One glutamine on a helix of the target had all the CDR loops of a nanobody gathered around it. Our target was the small subunit of exodeoxyribonuclease 7 from Rhodobacter, or possibly one domain of it. All structures and binding effects here were computed rather than measured, so they may be mistaken.

The target sequence: MDDSDISGMTFEQAMAALEQVVNQLERGEVALDQSVRLSERGAKLKERCAMLLKEAEERVEKILLGEGGVPAGTVAVEGL

The starting nanobody: EVQLVESGGGLVQAGGSLRLSCVASGITIGDNQMAWYRQPPGNERDWVATIYGDSLNYADSVKGRFTVSRDNAKNTLYLQMNSLEPEDTATYYCWDYVFGIWGQGTLVTVSS

This is the structural model for those sequences.
Amino acid sequence: MDDSDISGMTFEQAMAALEQVVNQLERGEVALDQSVRLSERGAKLKERCAMLLKEAEERVEKILLGEGGVPAGTVAVEGL
Amino acid sequence: EVQLVESGGGLVQAGGSLRLSCVASGITIGDNQMAWYRQPPGNERDWVATIYGDSLNYADSVKGRFTVSRDNAKNTLYLQMNSLEPEDTATYYCWDYVFGIWGQGTLVTVSS
């Protein structure tokens, strides 16, 4: 089992994998030891998604604040 | 036990074709996001193709020559490789993004 790939995922890849982790766990067909492993991977995927969303929000906030210029306001960035 | 096992590799002349298989056991791959990677001798693993549901994406170097498919009844992912070139020589691995597991690999050697 190898979670090192997660750091290289795009937001779309991480969201897709997370959705499928949830689907696999909801089906109830995964053995207990694999359910624990899958839950741990899901947590890391969720963390990756949150980090990428935060980075996108920070980029939009910098644009709206006009770095070195007049603030335009703060607008929350909705993830995709 | 959870594993992915690749097969179908071998020696083929340039211009030839091979079909690789990746059989899953201990898990159901269903419509999981999965990929094929390859590792040329002495080099890092390179991404080849990804499948997610019905969406397919290919590396530019293989686009038009390689095709990914799957057969859920057989719990198997396939890579059809056509118009093979010596630069396609590598160990090919399948990868499941959902479970985070690699197969053991199958060697493809393309000779002129």

Numbering runs sequentially along each chain, with no antibody scheme. That glutamine was the target's Q20, and the nanobody's CDR3 reached past it to the target's R41, L38 and N-terminal residues. Every replacement was in the nanobody, made on the best design so far and compared with it.

## Design 1: positions 33 and 98

We begin with Q to I at position 33 and V to R at position 98. Q33 had hydrogen-bonded to the backbone of the target's Q13 and, through its own backbone, to Q20. V98 had packed against the target's Q20 and V21, its backbone bonded to R41.

Predicted affinity was far lower, and no reliable pose emerged. Isoleucine has no side-chain hydrogen bond to offer, and arginine probably crowded a space suited to valine. Either could have been responsible.

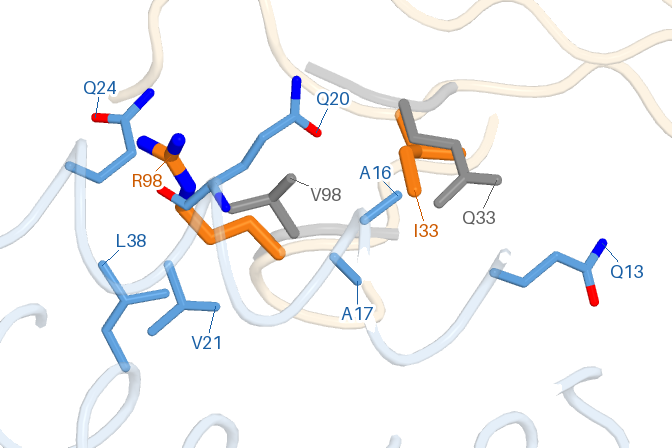
V to R at 98 and Q to I at 33, laid onto the earlier pose near target Q13, Q20 and V21, with old side chains gray, new ones orange and target residues blue. Dashes in these pictures mark polar contacts in a single prediction; the text goes by what most predictions agree on, which may be fewer bonds.

## Design 2: positions 52 and 97

Next came Y to R at position 52 and Y to F at position 97. Y52 had rested on the target's A16 and Q20, while Y97 lay against M9 with a backbone bond to R41.

Predicted affinity stayed about the same, and we kept the starting design. R52 touched only A16, and the nanobody lost hydrogen bonds to the target's Q24 and R37. F97 preserved the tyrosine's contacts, suggesting that the hydroxyl was dispensable.

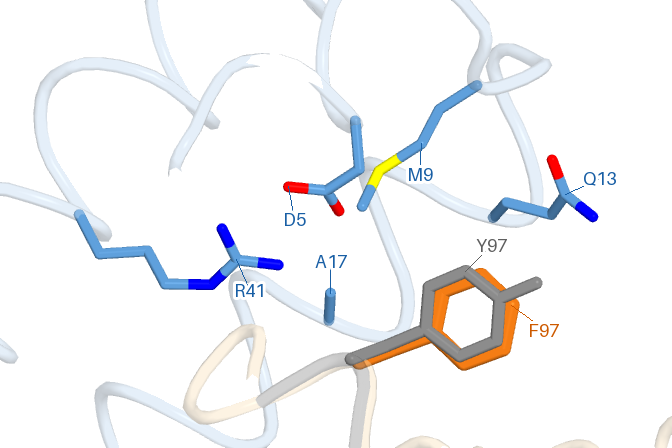
Y to F at 97, with target M9, Q13, A17 and R41.

## Design 3: positions 99 and 100

This design combined F to M at position 99 with G to S at position 100. F99 had packed on the target's Q24 and L38, with a backbone bond to R37. G100 had bonded backbone to backbone with the target's D2.

The pair gave lower predicted affinity and an uncertain pose. The loop may have needed the flat ring, the freedom of glycine, or both.

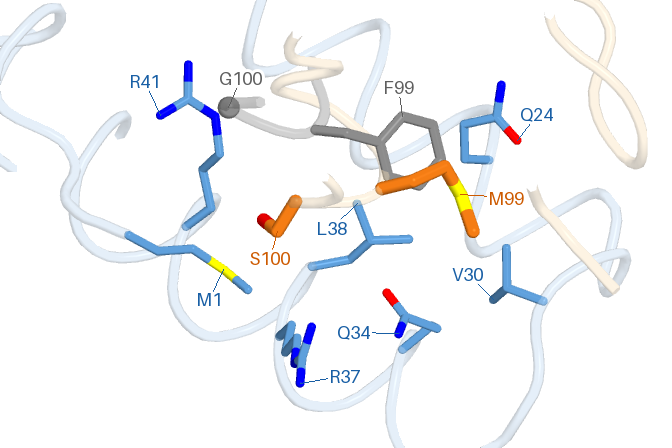
F to M at 99 and G to S at 100, with target Q24, R37 and L38.

## Design 4: positions 33 and 97

Here we had Q to M at position 33 and Y to H at position 97. The glutamine had bonded to the target's Q13 and Q20, and the tyrosine had contacted M9 and R41.

There was no real change in predicted affinity, so the starting design stayed. M33 packed on Q13 instead of bonding to it, while H97 exchanged M9 packing for a hydrogen bond to the target's D5. Both kept their backbone bonds, and the trades may have balanced.

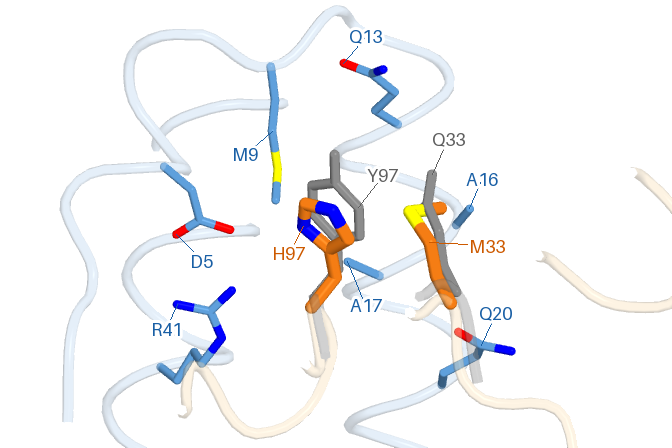
Y to H at 97 and Q to M at 33, with target D5, M9, Q13 and Q20.

## Design 5: positions 97 and 98

Y to F at position 97 returned, alongside V to I at position 98. The old residues had covered the target's M9, Q20 and V21, and both backbones had bonded to R41.

Predicted affinity came out much lower, with no dependable pose. Since F97 had been tolerated earlier, suspicion fell on isoleucine. Even one extra carbon may have been too much here.

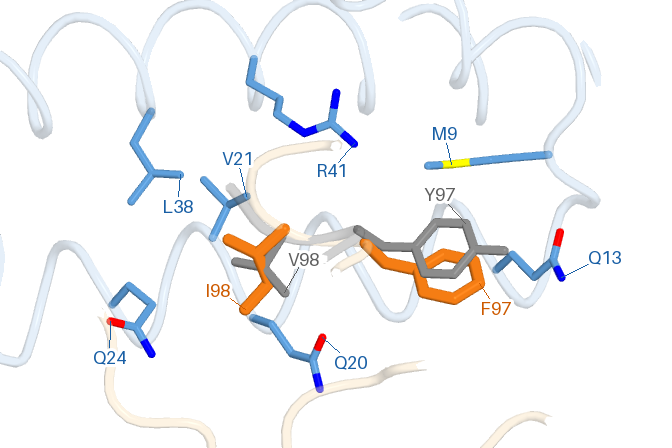
V to I at 98 and Y to F at 97, with target M9, Q20, V21 and R41.

## Design 6: positions 99 and 100

The replacements were F to Q at position 99 and G to Q at position 100, where the old residues had met the target's Q24, L38, R37 and D2.

The result was lower predicted affinity, and the pose was unresolved. A polar amide seemed a poor partner for leucine, but ring and glycine had again gone together, so their effects could not be separated.

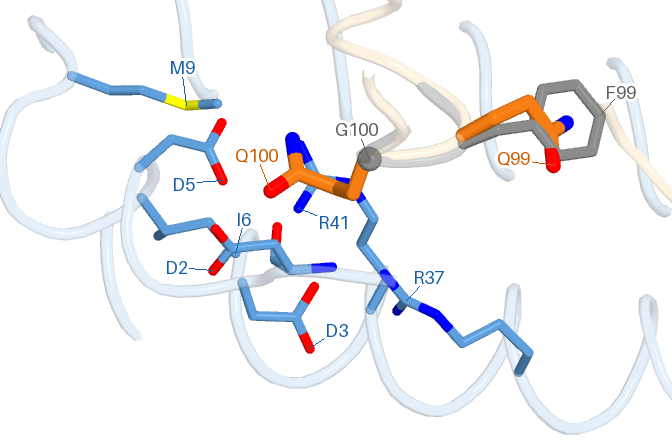
F to Q at 99 and G to Q at 100, laid onto the earlier pose near target D2, R37 and R41.

## Design 7: positions 32 and 52

Now consider N to S at position 32 and Y to E at position 52. N32 had hydrogen-bonded to the target's Q24, and Y52 had leaned on A16 and Q20.

Predicted affinity was sharply lower, and the nanobody had no trustworthy placement. Serine may have been too short to reach Q24, or glutamate may have been repelled by the target's nearby E19.

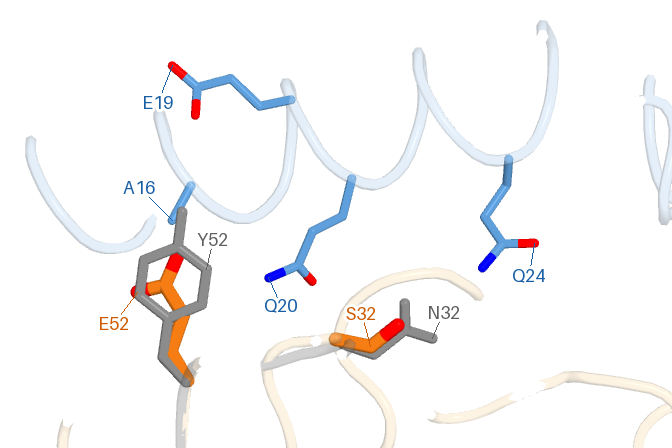
Y to E at 52 and N to S at 32, with target A16, E19, Q20 and Q24.

## Design 8: positions 95 and 99

This one paired W to H at position 95 with F to W at position 99. W95 had packed on the target's D5, while F99 had contacted Q24, L38 and R37.

Predicted affinity was far higher, making this the best design so far. H95 still packed on D5 and now hydrogen-bonded to it, plausibly a better match for a carboxylate. The larger W99 spread across the target's V30, Q34 and L38 and bonded to Q24, giving up the R37 bond. The nanobody's D31 gained a bond to Q20, and its T28 lost one to Q24.

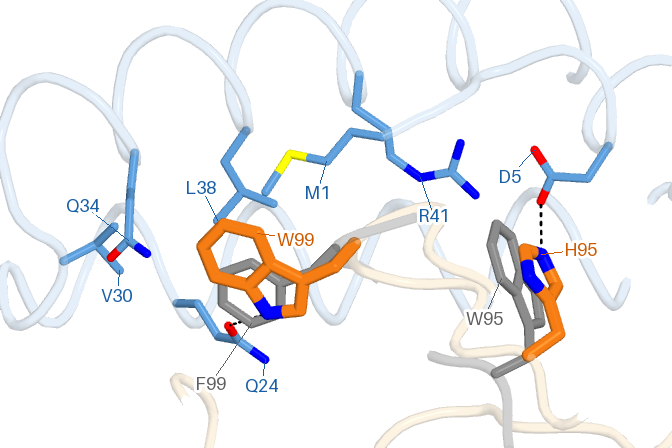
F to W at 99 and W to H at 95, with target D5, Q24, V30, Q34 and L38.

## Design 9: positions 28 and 99

On that new background came T to K at position 28 and W to F at position 99. T28 no longer had a steady contact, while W99 met the target's Q24, V30, Q34 and L38.

The prediction showed essentially unchanged affinity, and we stayed with design 8. K28 found no lasting partner, and F99 resumed its original contacts. Unless lysine masked a loss, either ring served, which pointed to H95 as the likelier source of the previous gain.

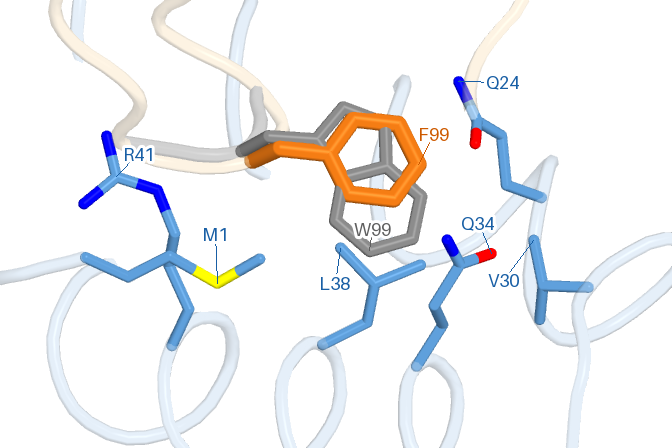
W to F at 99, with target Q24, V30, Q34 and L38.

## Design 10: positions 52 and 97

Then came Y to N at position 52 and Y to F at position 97. These tyrosines had packed on the target's A16 and Q20, and on M9, respectively.

With higher predicted affinity, this became the best design so far. N52 hydrogen-bonded to Q20, amide to amide, as the nanobody's D31 lost a bond there. F97 kept M9 and the R41 backbone bond and added the target's Q13. Either the polar match or the broader packing could have helped.

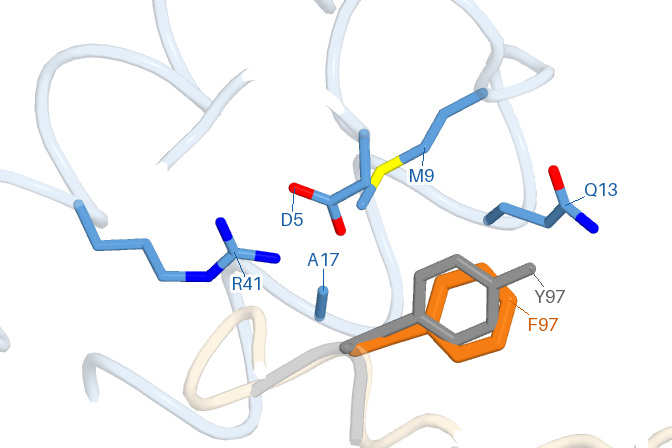
Y to F at 97, with target M9, Q13, A17 and R41.

## Design 11: positions 50 and 96

Take T to V at position 50 and D to E at position 96. T50 had no stable contact, and D96 only grazed the target's R41.

Predicted affinity was higher again, and both replacements were carried forward. Yet V50 merely brushed the target's Q13, and E96 held nothing steadily, so their contacts did not explain it. The nanobody may have settled differently: its N32, W47 and F97 gained packing on the target's Q20, T10 and A17, respectively, while hydrogen bonds from around CDR1 were lost.

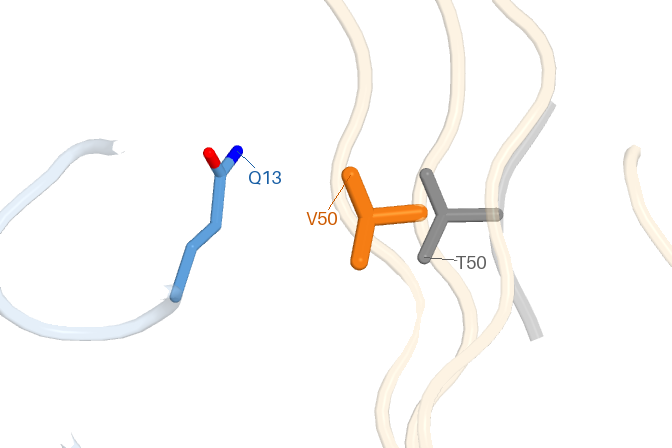
T to V at 50, with target Q13.

## Design 12: positions 50 and 95

We turn to V to Y at position 50 and H to E at position 95. V50 had skimmed the target's Q13, and H95 had packed on and bonded to D5.

Far lower predicted affinity followed. E95 placed a negative charge beside D5, making repulsion a likely cause. Y50 packed on Q13, but its bulk may also have hurt, and the packing gained in design 11 disappeared.

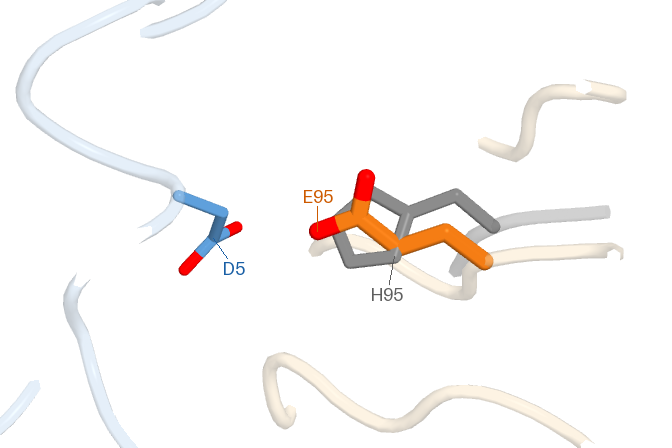
H to E at 95, with target D5.

## Design 13: positions 32 and 52

This design carried N to T at position 32 and N to D at position 52. N32 had packed against the target's Q20, and N52 had hydrogen-bonded to it.

Predicted affinity was lower. D52 kept the bond, but T32 hardly reached Q20, and the nanobody's F97 left the target's A17. Looser packing may have cost something, as may adding an acid against an already acidic target.

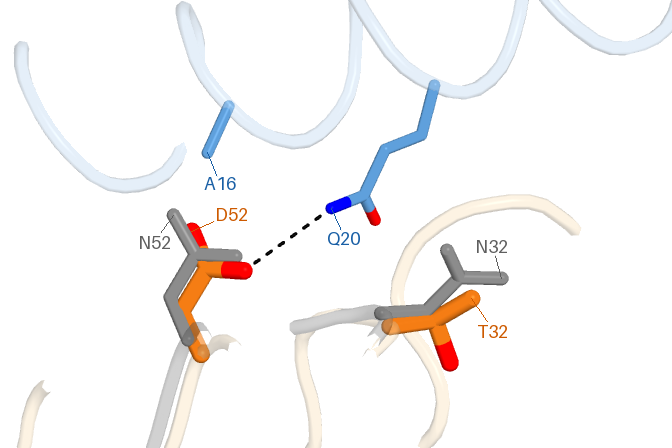
N to D at 52 and N to T at 32, with target A16 and Q20.

## Design 14: positions 52 and 97

Here the replacements were N to G at position 52 and F to L at position 97. N52 had bonded to the target's Q20, while F97 covered M9 and A17 and bonded through its backbone to R41.

The model gave much lower predicted affinity and no convincing pose. Glycine removed the bonding side chain and leucine removed the flat ring, and either loss might have unseated the nanobody.

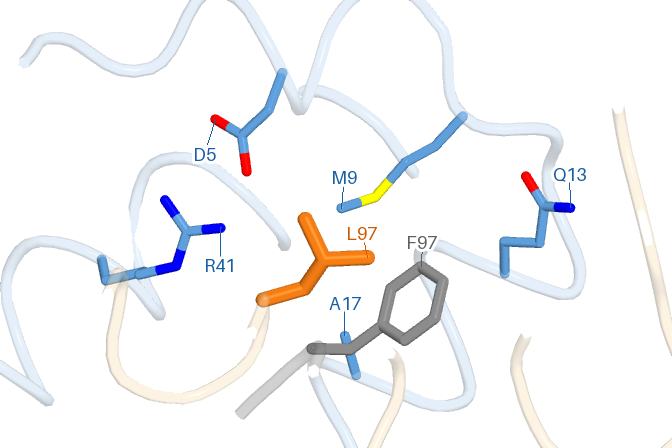
F to L at 97, with target M9, A17 and R41.

## Design 15: positions 33 and 97

Next were Q to F at position 33 and F to Y at position 97. Q33 had bonded to the target's Q13 and Q20, and F97 had packed on M9 and A17.

Predicted affinity ended up far lower. F33 packed on the target's Q13, A16 and A17 but lost the Q13 bond, while Y97 lost A17. The nanobody's N32 and W47 also lost their packing. Tyrosine had served at 97 before, so the bulky ring at 33 was the likelier problem, with its extra packing no guarantee of fit.

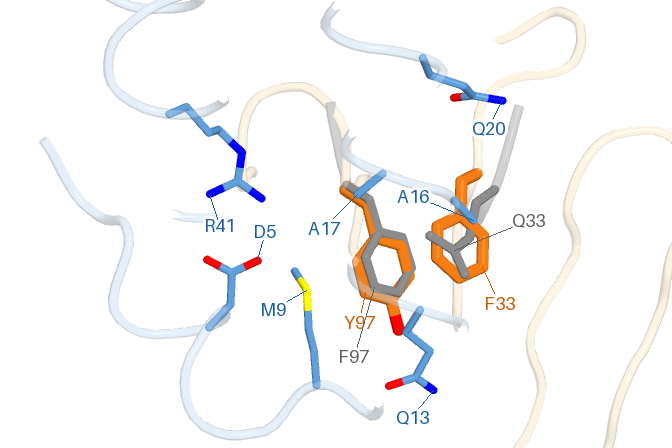
Q to F at 33 and F to Y at 97, with target Q13, A16, A17 and Q20.

## Design 16: positions 97 and 101

This design joined F to W at position 97 with I to M at position 101. F97 had sat on the target's M9 and A17, and I101 had only brushed M1.

Once again, predicted affinity was much lower. W97 kept M9 and the R41 bond but swapped A17 for Q13, M101 had no steady contact, and the nanobody's W47 left the target's T10. The double ring may have been too large, though methionine could have contributed.

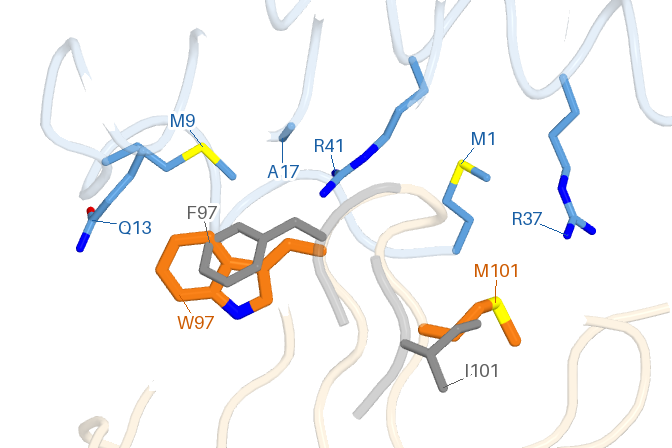
F to W at 97 and I to M at 101, with target M1, M9, Q13 and A17.

## Design 17: positions 100 and 101

Then we had G to T at position 100 and I to L at position 101. G100 had lightly touched the target's D5 and R41, and I101 its M1.

Predicted affinity was lower, although T100 packed on M1 and R41 and contacts appeared elsewhere. L101 had no lasting contact, and the nanobody's W102 came away from D5. Replacing glycine may have strained the loop, consistent with designs 3 and 6.

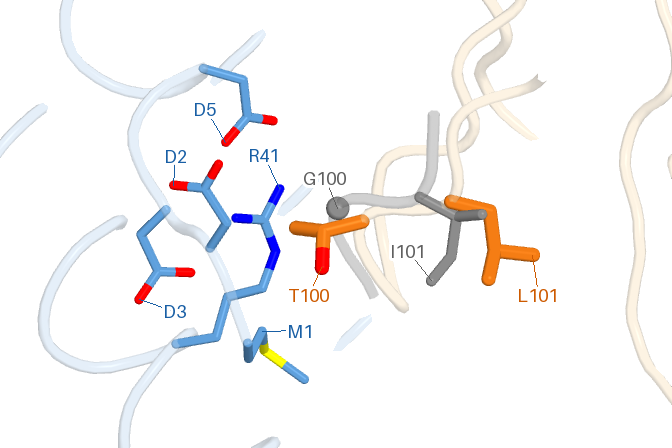
G to T at 100 and I to L at 101, with target M1, D5 and R41.

## Design 18: positions 50 and 101

Consider V to N at position 50 and I to V at position 101. The old residues had made only glancing contact with the target's Q13 and M1, respectively.

This gave lower predicted affinity. N50 still grazed Q13, V101 had no steady partner, and the nanobody's W47 lost the target's T10. Such faint contacts explained little, though these positions may have supported their neighbours.

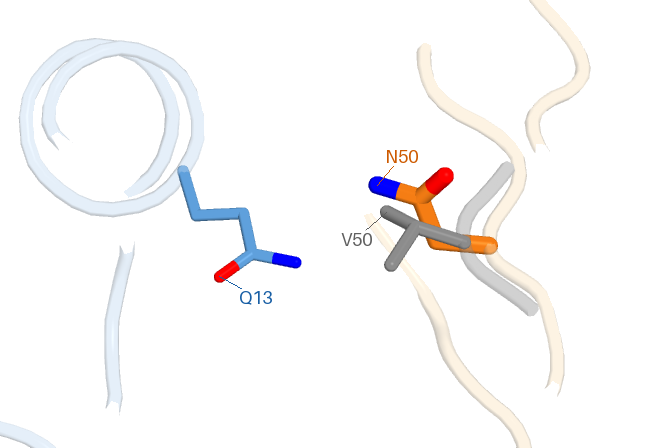
V to N at 50, with target Q13.

## What this target wants

The best overall was design 11, with far higher predicted affinity than the start and a confidently modelled interface. It carried V50, N52, H95, E96, F97 and W99.

Its sequence: EVQLVESGGGLVQAGGSLRLSCVASGITIGDNQMAWYRQPPGNERDWVAVINGDSLNYADSVKGRFTVSRDNAKNTLYLQMNSLEPEDTATYYCHEFVWGIWGQGTLVTVSS

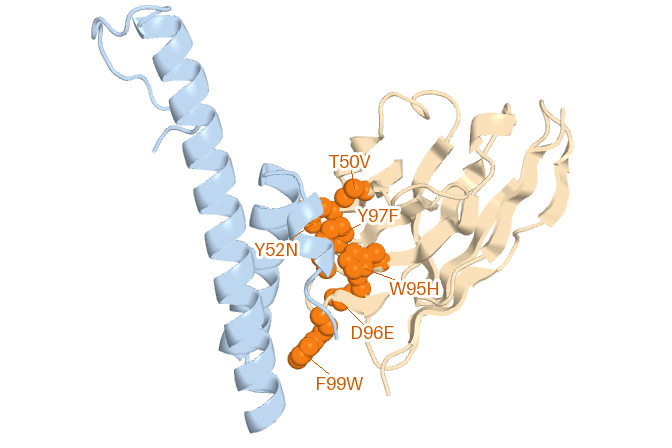
The whole final complex, with the target pale blue, the nanobody pale orange and side chains that differ from the start as orange spheres.

The predictions favored an interface carried largely by CDR3. They favored histidine at 95 to bond with the target's D5, and a single aromatic ring at 97, preferably phenylalanine, over M9 and A17. They kept a compact valine at 98 against Q20 and V21, with the backbones of 97 and 98 bonded to R41. Position 99 suited tryptophan or phenylalanine against L38, followed by glycine and isoleucine.

Around the target's Q13 and Q20, they favored neutral amides at nanobody positions 32, 33 and 52, although methionine was tolerated at 33. Valine at 50 and glutamate at 96 accompanied a gain, perhaps indirectly.

The predictions argued against acids at 95 or 52, anything larger than valine at 98, bulky rings at 33 or 50, and leucine or tryptophan at 97. Because replacements always came in pairs, each of these preferences remains an inference.